# Designing a minibinder against a WYL domain-containing protein

Our target is a WYL domain-containing protein from Bacillaceae, possibly just one domain of it. The site is mostly a face of beta strands, bordered by loops and a short helical stretch. The binder is a helical, 90-residue minibinder.

Target sequence: MKGLLQRAAQSKEKVQIVYLTDEGKMSQRYVSVIKVNETHLVCYCHYKKQRRMFKLENILAADVYRKRAKAF

Starting binder: EDLEELQRRADPKIREARELQEELAQQDSEEETAPVIFFARMNFEEALRRLFRRARERGSAETLRRAARSFLRFLSRVIRALERFRRARA

Folding the sequences together gives this model.
Amino acid sequence: MKGLLQRAAQSKEKVQIVYLTDEGKMSQRYVSVIKVNETHLVCYCHYKKQRRMFKLENILAADVYRKRAKAF
Amino acid sequence: EDLEELQRRADPKIREARELQEELAQQDSEEETAPVIFFARMNFEEALRRLFRRARERGSAETLRRAARSFLRFLSRVIRALERFRRARA
């Protein structure tokens, strides 16, 4: 997971994450990764239009945002 | 206990979601939206395992119950989204 986020920061690809809040709620976020260290993700959340910090241990799933190109 | 009950309720939903993922992978569409692609690729078993680990570390039965309900609702939304996408492509 950390490696995926680090690559997304370098490539400027957006990421979708599923995150467990301190209140015990699962949230799905669509983010641009700003930086990643050993414990935290710093990103821009496109839904809230805010910068956010998430603990990596609270991230339940992550994948790069993919759009398949179609020629019509 | 609460963890065992969550696992029991989550297992059939995870199985259903995985079957939908496999069906969609076999169809391999020409166009997919980002939310559906994420759901089609998500590892629900790993997500549940991470949820259990975090719940143990927090030690709150109330927080675990909230997380369990939220996870089950999330799975239900995923299943509906995958089913809707499959029907639109049929």

Every structure and binding effect here is a computer prediction, with nothing measured in a laboratory. Swaps always refer to the binder, and each trial is built on, and compared with, the best design so far.

Trial 1. With Glu31Lys + Ala47Glu + Arg50Tyr + Phe74Tyr, predicted binding is far weaker. No reliable complex emerges, so we have only the old contacts. Binder Ala47 and Arg50 lie against the target's Leu60, and Phe74 against its Val18 and Met26. A charge or hydroxyl may sit poorly on these greasy surfaces.

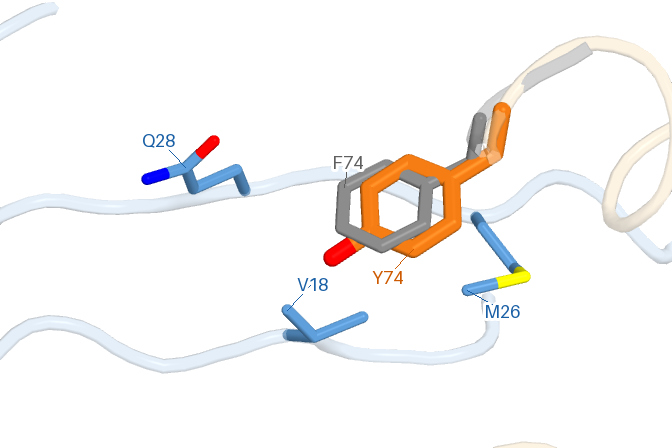
Phe74Tyr laid onto the earlier pose near target Val18, Met26 and Gln28, with the old side chain gray, the new orange and target residues blue. Only one of the repeated predictions is pictured each time, with dashes for its possible hydrogen bonds; the description keeps to bonds found in a majority of the models.

Trial 2. Glu30Gly + Ala34Pro + Ala67Lys + Phe74Trp leaves predicted affinity about level. The binder shifts, and its Lys67 trades a backbone hydrogen bond with target Gly24 for a salt bridge to Asp22. Trp74 still covers the target's Val18 and Met26, but binder contacts in helix 2 are lost, perhaps offsetting the gains. We keep the starting design.

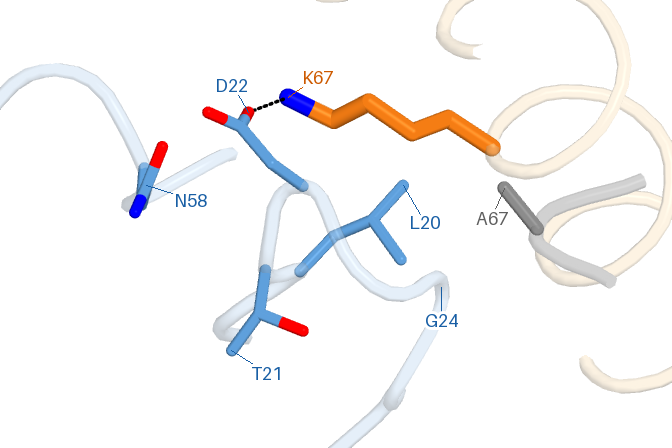
Ala67Lys with target Leu20, Asp22 and Gly24.

Trial 3. Phe39Ile + Ala47Val + Glu57Ile + Arg66Thr makes little difference in silico. Binder Val47 and Thr66 preserve the packing on target Leu60 and Gly24. Ile57 removes a like-charge encounter with the target's own Glu57, while Ile39 lets go of its Gln28. These effects may cancel, and nothing is carried forward.

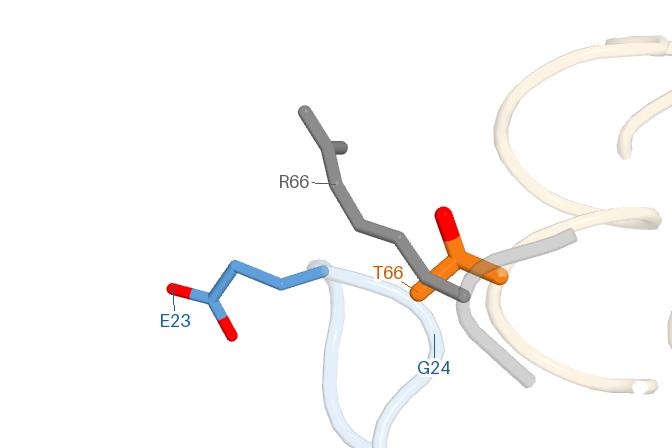
Arg66Thr beside target Glu23 and Gly24.

Trial 4. Ile37Ser + Arg41Gln + Arg54Gln + Ala67Arg is disfavored by the calculation. The model cannot place this binder with confidence. Neutral glutamines cannot reproduce the salt bridges from binder Arg41 and Arg54 to target Asp63 and Glu57, and serine offers less than isoleucine against target Arg66. Any of these could contribute.

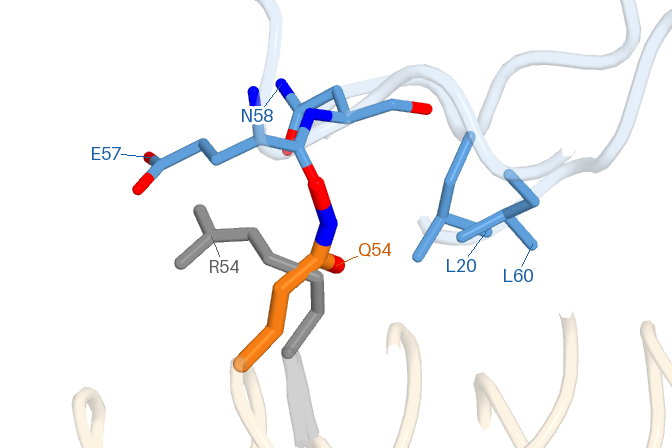
Arg54Gln near target Leu20, Glu57 and Asn58.

Trial 5. With Pro35Asn + Glu57Arg, the modelled interaction gets much stronger. In helix 2, where proline only grazed the target's Gln16, Asn35 hydrogen-bonds to Gln16 and Gln28. In helix 3, Arg57 turns repulsion from target Glu57 into a salt bridge. Both make chemical sense, though we cannot divide the credit. This becomes the best design so far.

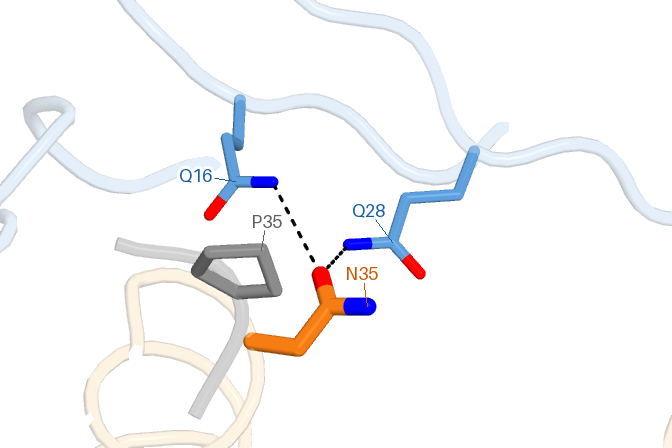
Pro35Asn with target Gln16 and Gln28.

Trial 6. Asp28Gln + Arg54Ser + Phe74Pro underperforms heavily in silico. Binder Ser54 keeps the hydrogen bond to target Asn58 but gives up arginine's contacts with Leu20, Thr21 and Asp22. Pro74 no longer reaches the target's Val18, and proline may also distort helix 4.

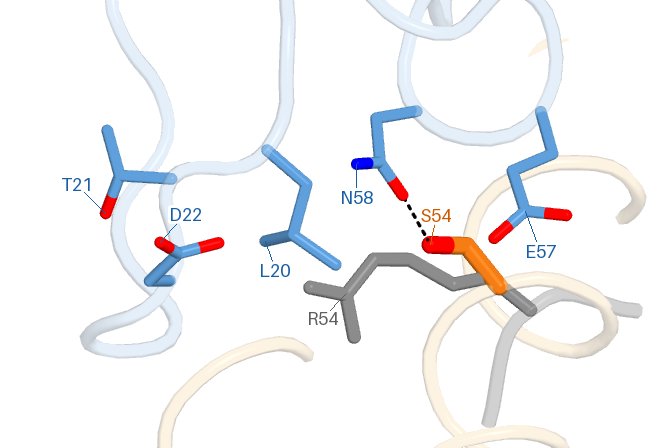
Arg54Ser with target Leu20, Thr21, Asp22 and Asn58.

Trial 7. For Ala67Ser + Phe71Ile, predicted affinity is far lower. There is no trustworthy pose to inspect. These helix 4 positions previously rested on the target's Leu20, Gly24 and Met26, so a polar serine and the loss of an aromatic ring may both spoil the packing.

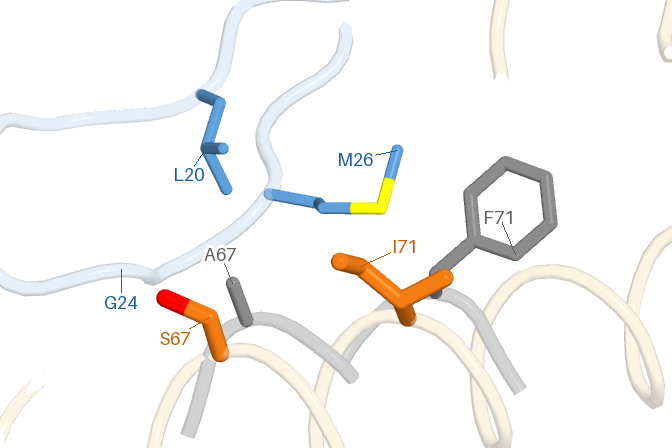
Ala67Ser + Phe71Ile near target Leu20, Gly24 and Met26.

Trial 8. The calculation strongly disfavors Ser29Ala + Leu51Phe + Arg66Lys + Phe71Leu. The binder's placement is uncertain. Its Leu51 had touched target Leu60, where a ring may be too bulky, and its Phe71 had touched Met26. Both replacements for Phe71 are hydrophobic, which hints that shape matters too.

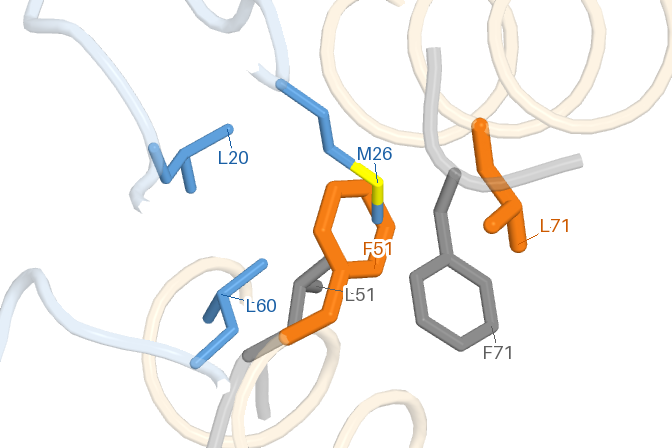
Leu51Phe + Phe71Leu near target Leu20, Met26 and Leu60.

Trial 9. Asp28Asn + Arg58Asp + Arg66Glu gives much weaker predicted binding. No dependable pose results. Binder Arg58 had paired with target Glu57, and binder Arg66 had hydrogen-bonded to the backbone of target Glu23. Reversing both charges plausibly sets acid against acid.

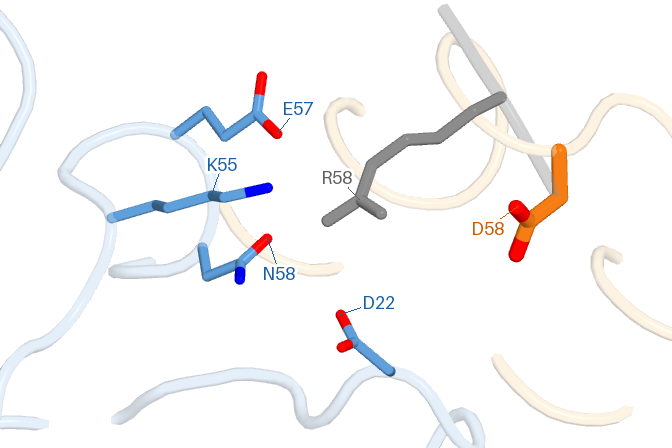
Arg58Asp laid onto the earlier pose near target Asp22, Lys55, Glu57 and Asn58.

Trial 10. The modelled interaction gets weaker with Ala34Gly + Ala47Ile + Arg50Tyr + Arg58Tyr. Binder Ile47 and Tyr50 still meet target Leu60, and Gly34 and Tyr50 find hydrogen bonds to the target's backbone. But Tyr58 forfeits the salt bridge to target Glu57 and the hydrogen bond to Asn58, which may outweigh those gains.

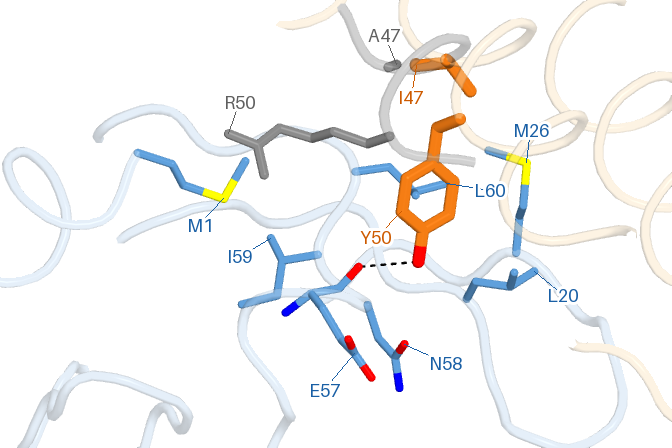
Arg50Tyr + Ala47Ile with target Met1, Glu57 and Leu60.

Trial 11. Ile37Arg + Ser70Leu lowers predicted affinity. Binder Ile37 had nestled against the target's Arg66, Lys67 and Arg68; arginine only brushes this loop, perhaps repelled by its positive charge. Leu70 loses serine's hydrogen bond to the backbone of target Met26, and nearby binder Ala67 lets go of target Gly24.

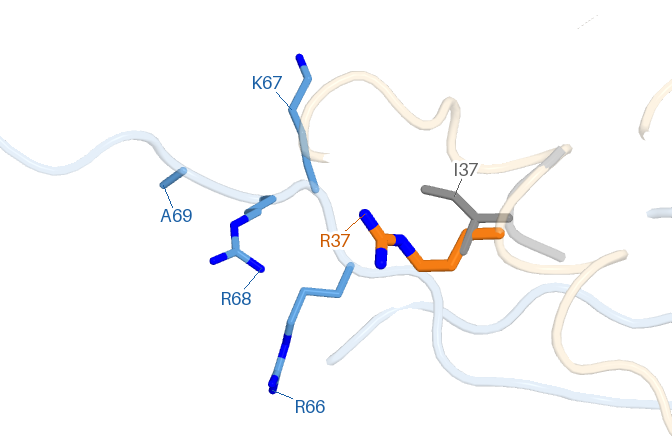
Ile37Arg beside target Arg66, Lys67 and Arg68.

Trial 12. With Ala34Gln + Met42Tyr + Thr63Tyr, predicted binding is far weaker. Yet binder Tyr42 adds packing on target Val18, and Tyr63 spreads over the target's Leu20 and the loop up to Gly24. Elsewhere, binder Asn35 loses target Gln16 and Leu51 loses Leu60, but the contacts do not really explain so large a drop.

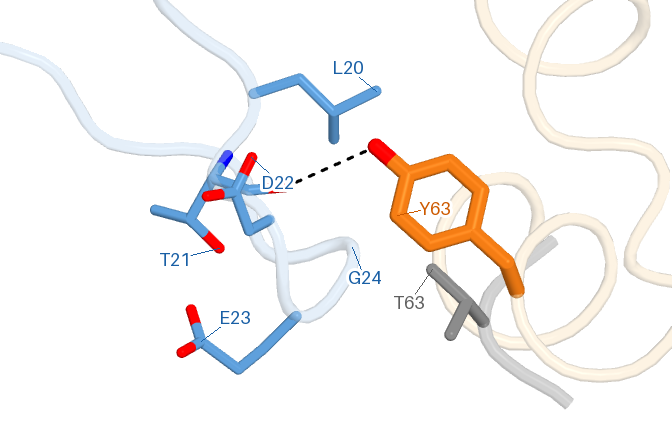
Thr63Tyr with target Leu20, Thr21, Asp22, Glu23 and Gly24.

Trial 13. Arg50Met + Arg66Ser + Ser70Tyr falls far behind in silico. The complex is too uncertain to read. Binder Arg50 had lain across target Met1 and Leu60, while binder Arg66 and Ser70 had bonded to the target's backbone. Tyrosine may simply not fit where serine approaches so closely.

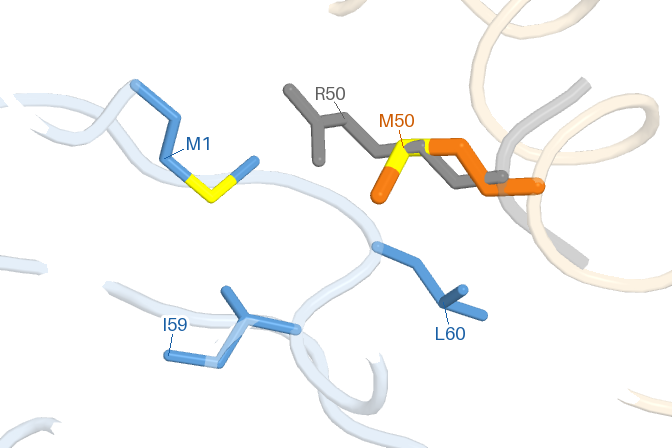
Arg50Met near target Met1, Ile59 and Leu60.

Trial 14. Glu30Gly + Ala34Pro + Thr63Leu + Ala67Met is favored by the calculation. Binder Pro34 keeps alanine's contact with target Tyr65 and adds Lys67. Leu63 packs against target Glu23, which threonine only skimmed, and Met67 retains the contacts with target Leu20 and Gly24. Snugger nonpolar packing is a plausible reason. The loop and helix 2 swaps were also in trial 2, so their effect may depend on their companions. We carry the whole set forward.

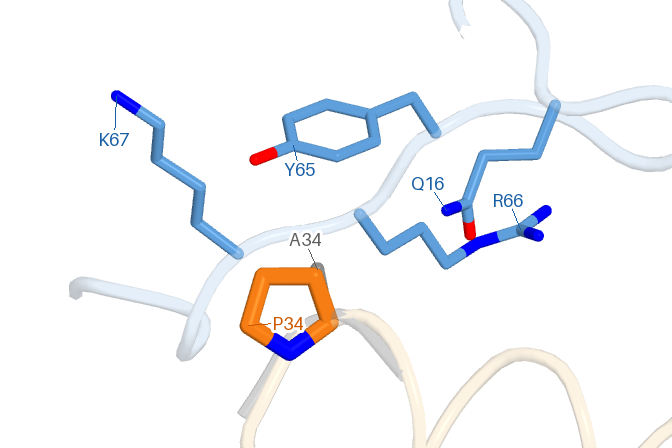
Ala34Pro with target Tyr65, Arg66 and Lys67.

Trial 15. Under Arg50Tyr + Ser70Pro, predicted affinity is much lower. No convincing pose appears. Proline lacks the hydroxyl that binder Ser70 can offer the backbone of target Met26, and may kink helix 4. Tyrosine also displaces arginine from target Met1 and Leu60, and has accompanied a predicted loss each time so far.

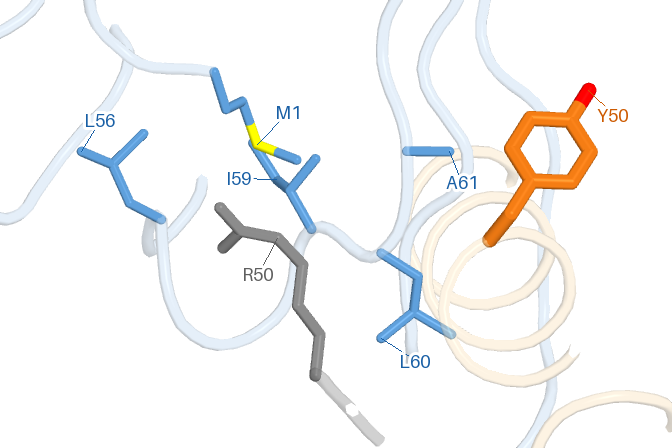
Arg50Tyr laid onto the earlier pose near target Met1, Ile59 and Leu60.

Trial 16. Gly30Asp + Arg41Glu makes the modelled interaction weaker. Binder position 30 scarcely meets the target either way. At 41, however, a salt bridge to target Asp63 becomes a pairing of like charges, and packing on target Arg66 disappears. That reversal is the likelier cause.

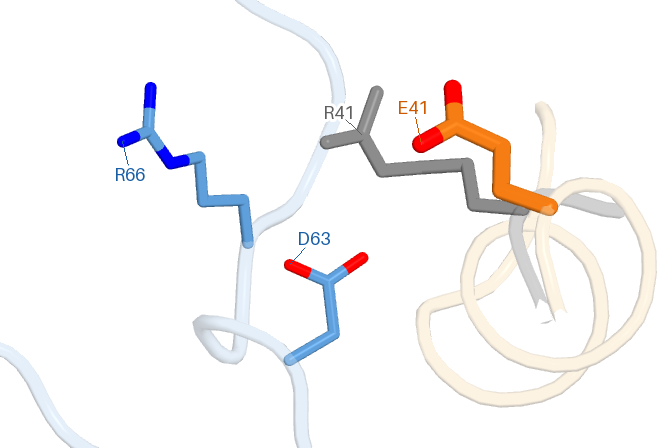
Arg41Glu with target Asp63 and Arg66.

Trial 17. Phe39Met + Arg66Phe underperforms by a wide margin in silico. Binder Met39 loses a faint contact with target Gln28, while Phe66 gains packing on the target's Glu23, Gly24 and Lys25. A ring may suit this exposed, charged turn poorly, but the contacts offer no clear explanation.

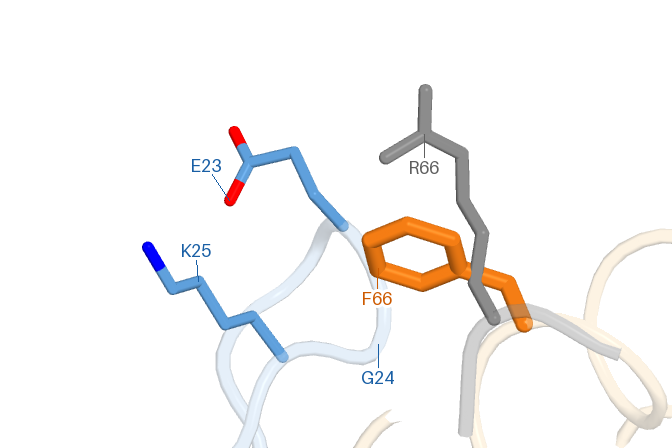
Arg66Phe with target Glu23, Gly24 and Lys25.

Trial 18. With Glu31Leu + Ala40Met + Arg54Leu, predicted binding is stronger. Binder Leu31 and Met40 make no lasting target contact. Leu54 gives up arginine's hydrogen bond to target Asn58 but packs against Leu20, Glu57 and Asn58, and binder Leu51 moves from target Leu60 to Leu20. Since glutamine and serine at 54 came with predicted losses, nonpolar bulk may be what this spot needs. We keep these swaps.

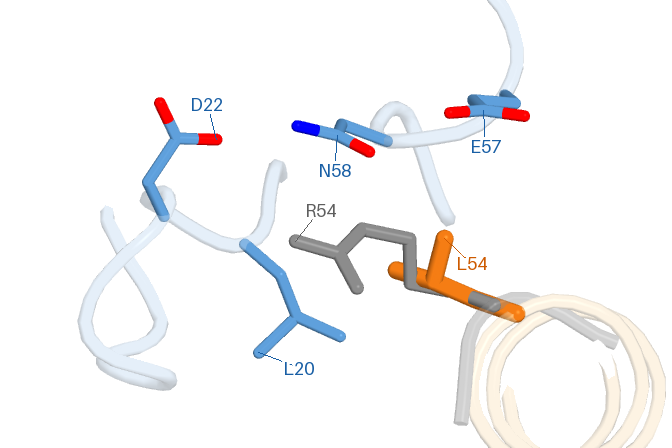
Arg54Leu with target Leu20, Glu57 and Asn58.

That last design is the best overall, combining the swaps of trials 5, 14 and 18. It far outperforms the start in silico, and its interface is predicted with confidence.

Final binder: EDLEELQRRADPKIREARELQEELAQQDSGLETPNVIFFMRMNFEEALRRLFRLARRRGSAELLRRMARSFLRFLSRVIRALERFRRARA

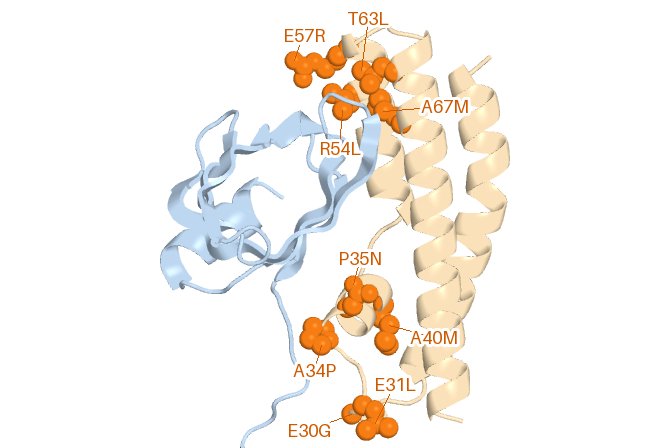
The final complex, with the target pale blue, the binder pale orange and side chains that differ from the start as orange spheres.

So what does this target want? Swaps always came in groups, so each preference is an inference. The predictions favor nonpolar cover for the target's Val18, Leu20, Met26 and Leu60, supplied by binder Phe38, Ala47, Leu51, Leu54, Met67, Phe71 and Phe74, along with the long stem of Arg50.

Around that patch, they favor matched charges and hydrogen bonds: binder Arg41 facing target Asp63, Arg57 and Arg58 facing target Glu57, Asn35 reaching target Gln28, and a small Ser70 against the backbone of target Met26. At the edges, they favor binder Pro34 and Ile37 along the target's loop from Tyr65 to Arg68, and Leu63 beside target Glu23. Arginine is the safer choice at binder position 66, although threonine appears tolerated.

The predictions argue against acids facing the target's acids, arginine at binder position 37, polar groups on the greasy patch, bulk at 70 and proline within helix 4. Extra contacts alone, as the added aromatic rings show, do not guarantee stronger predicted binding.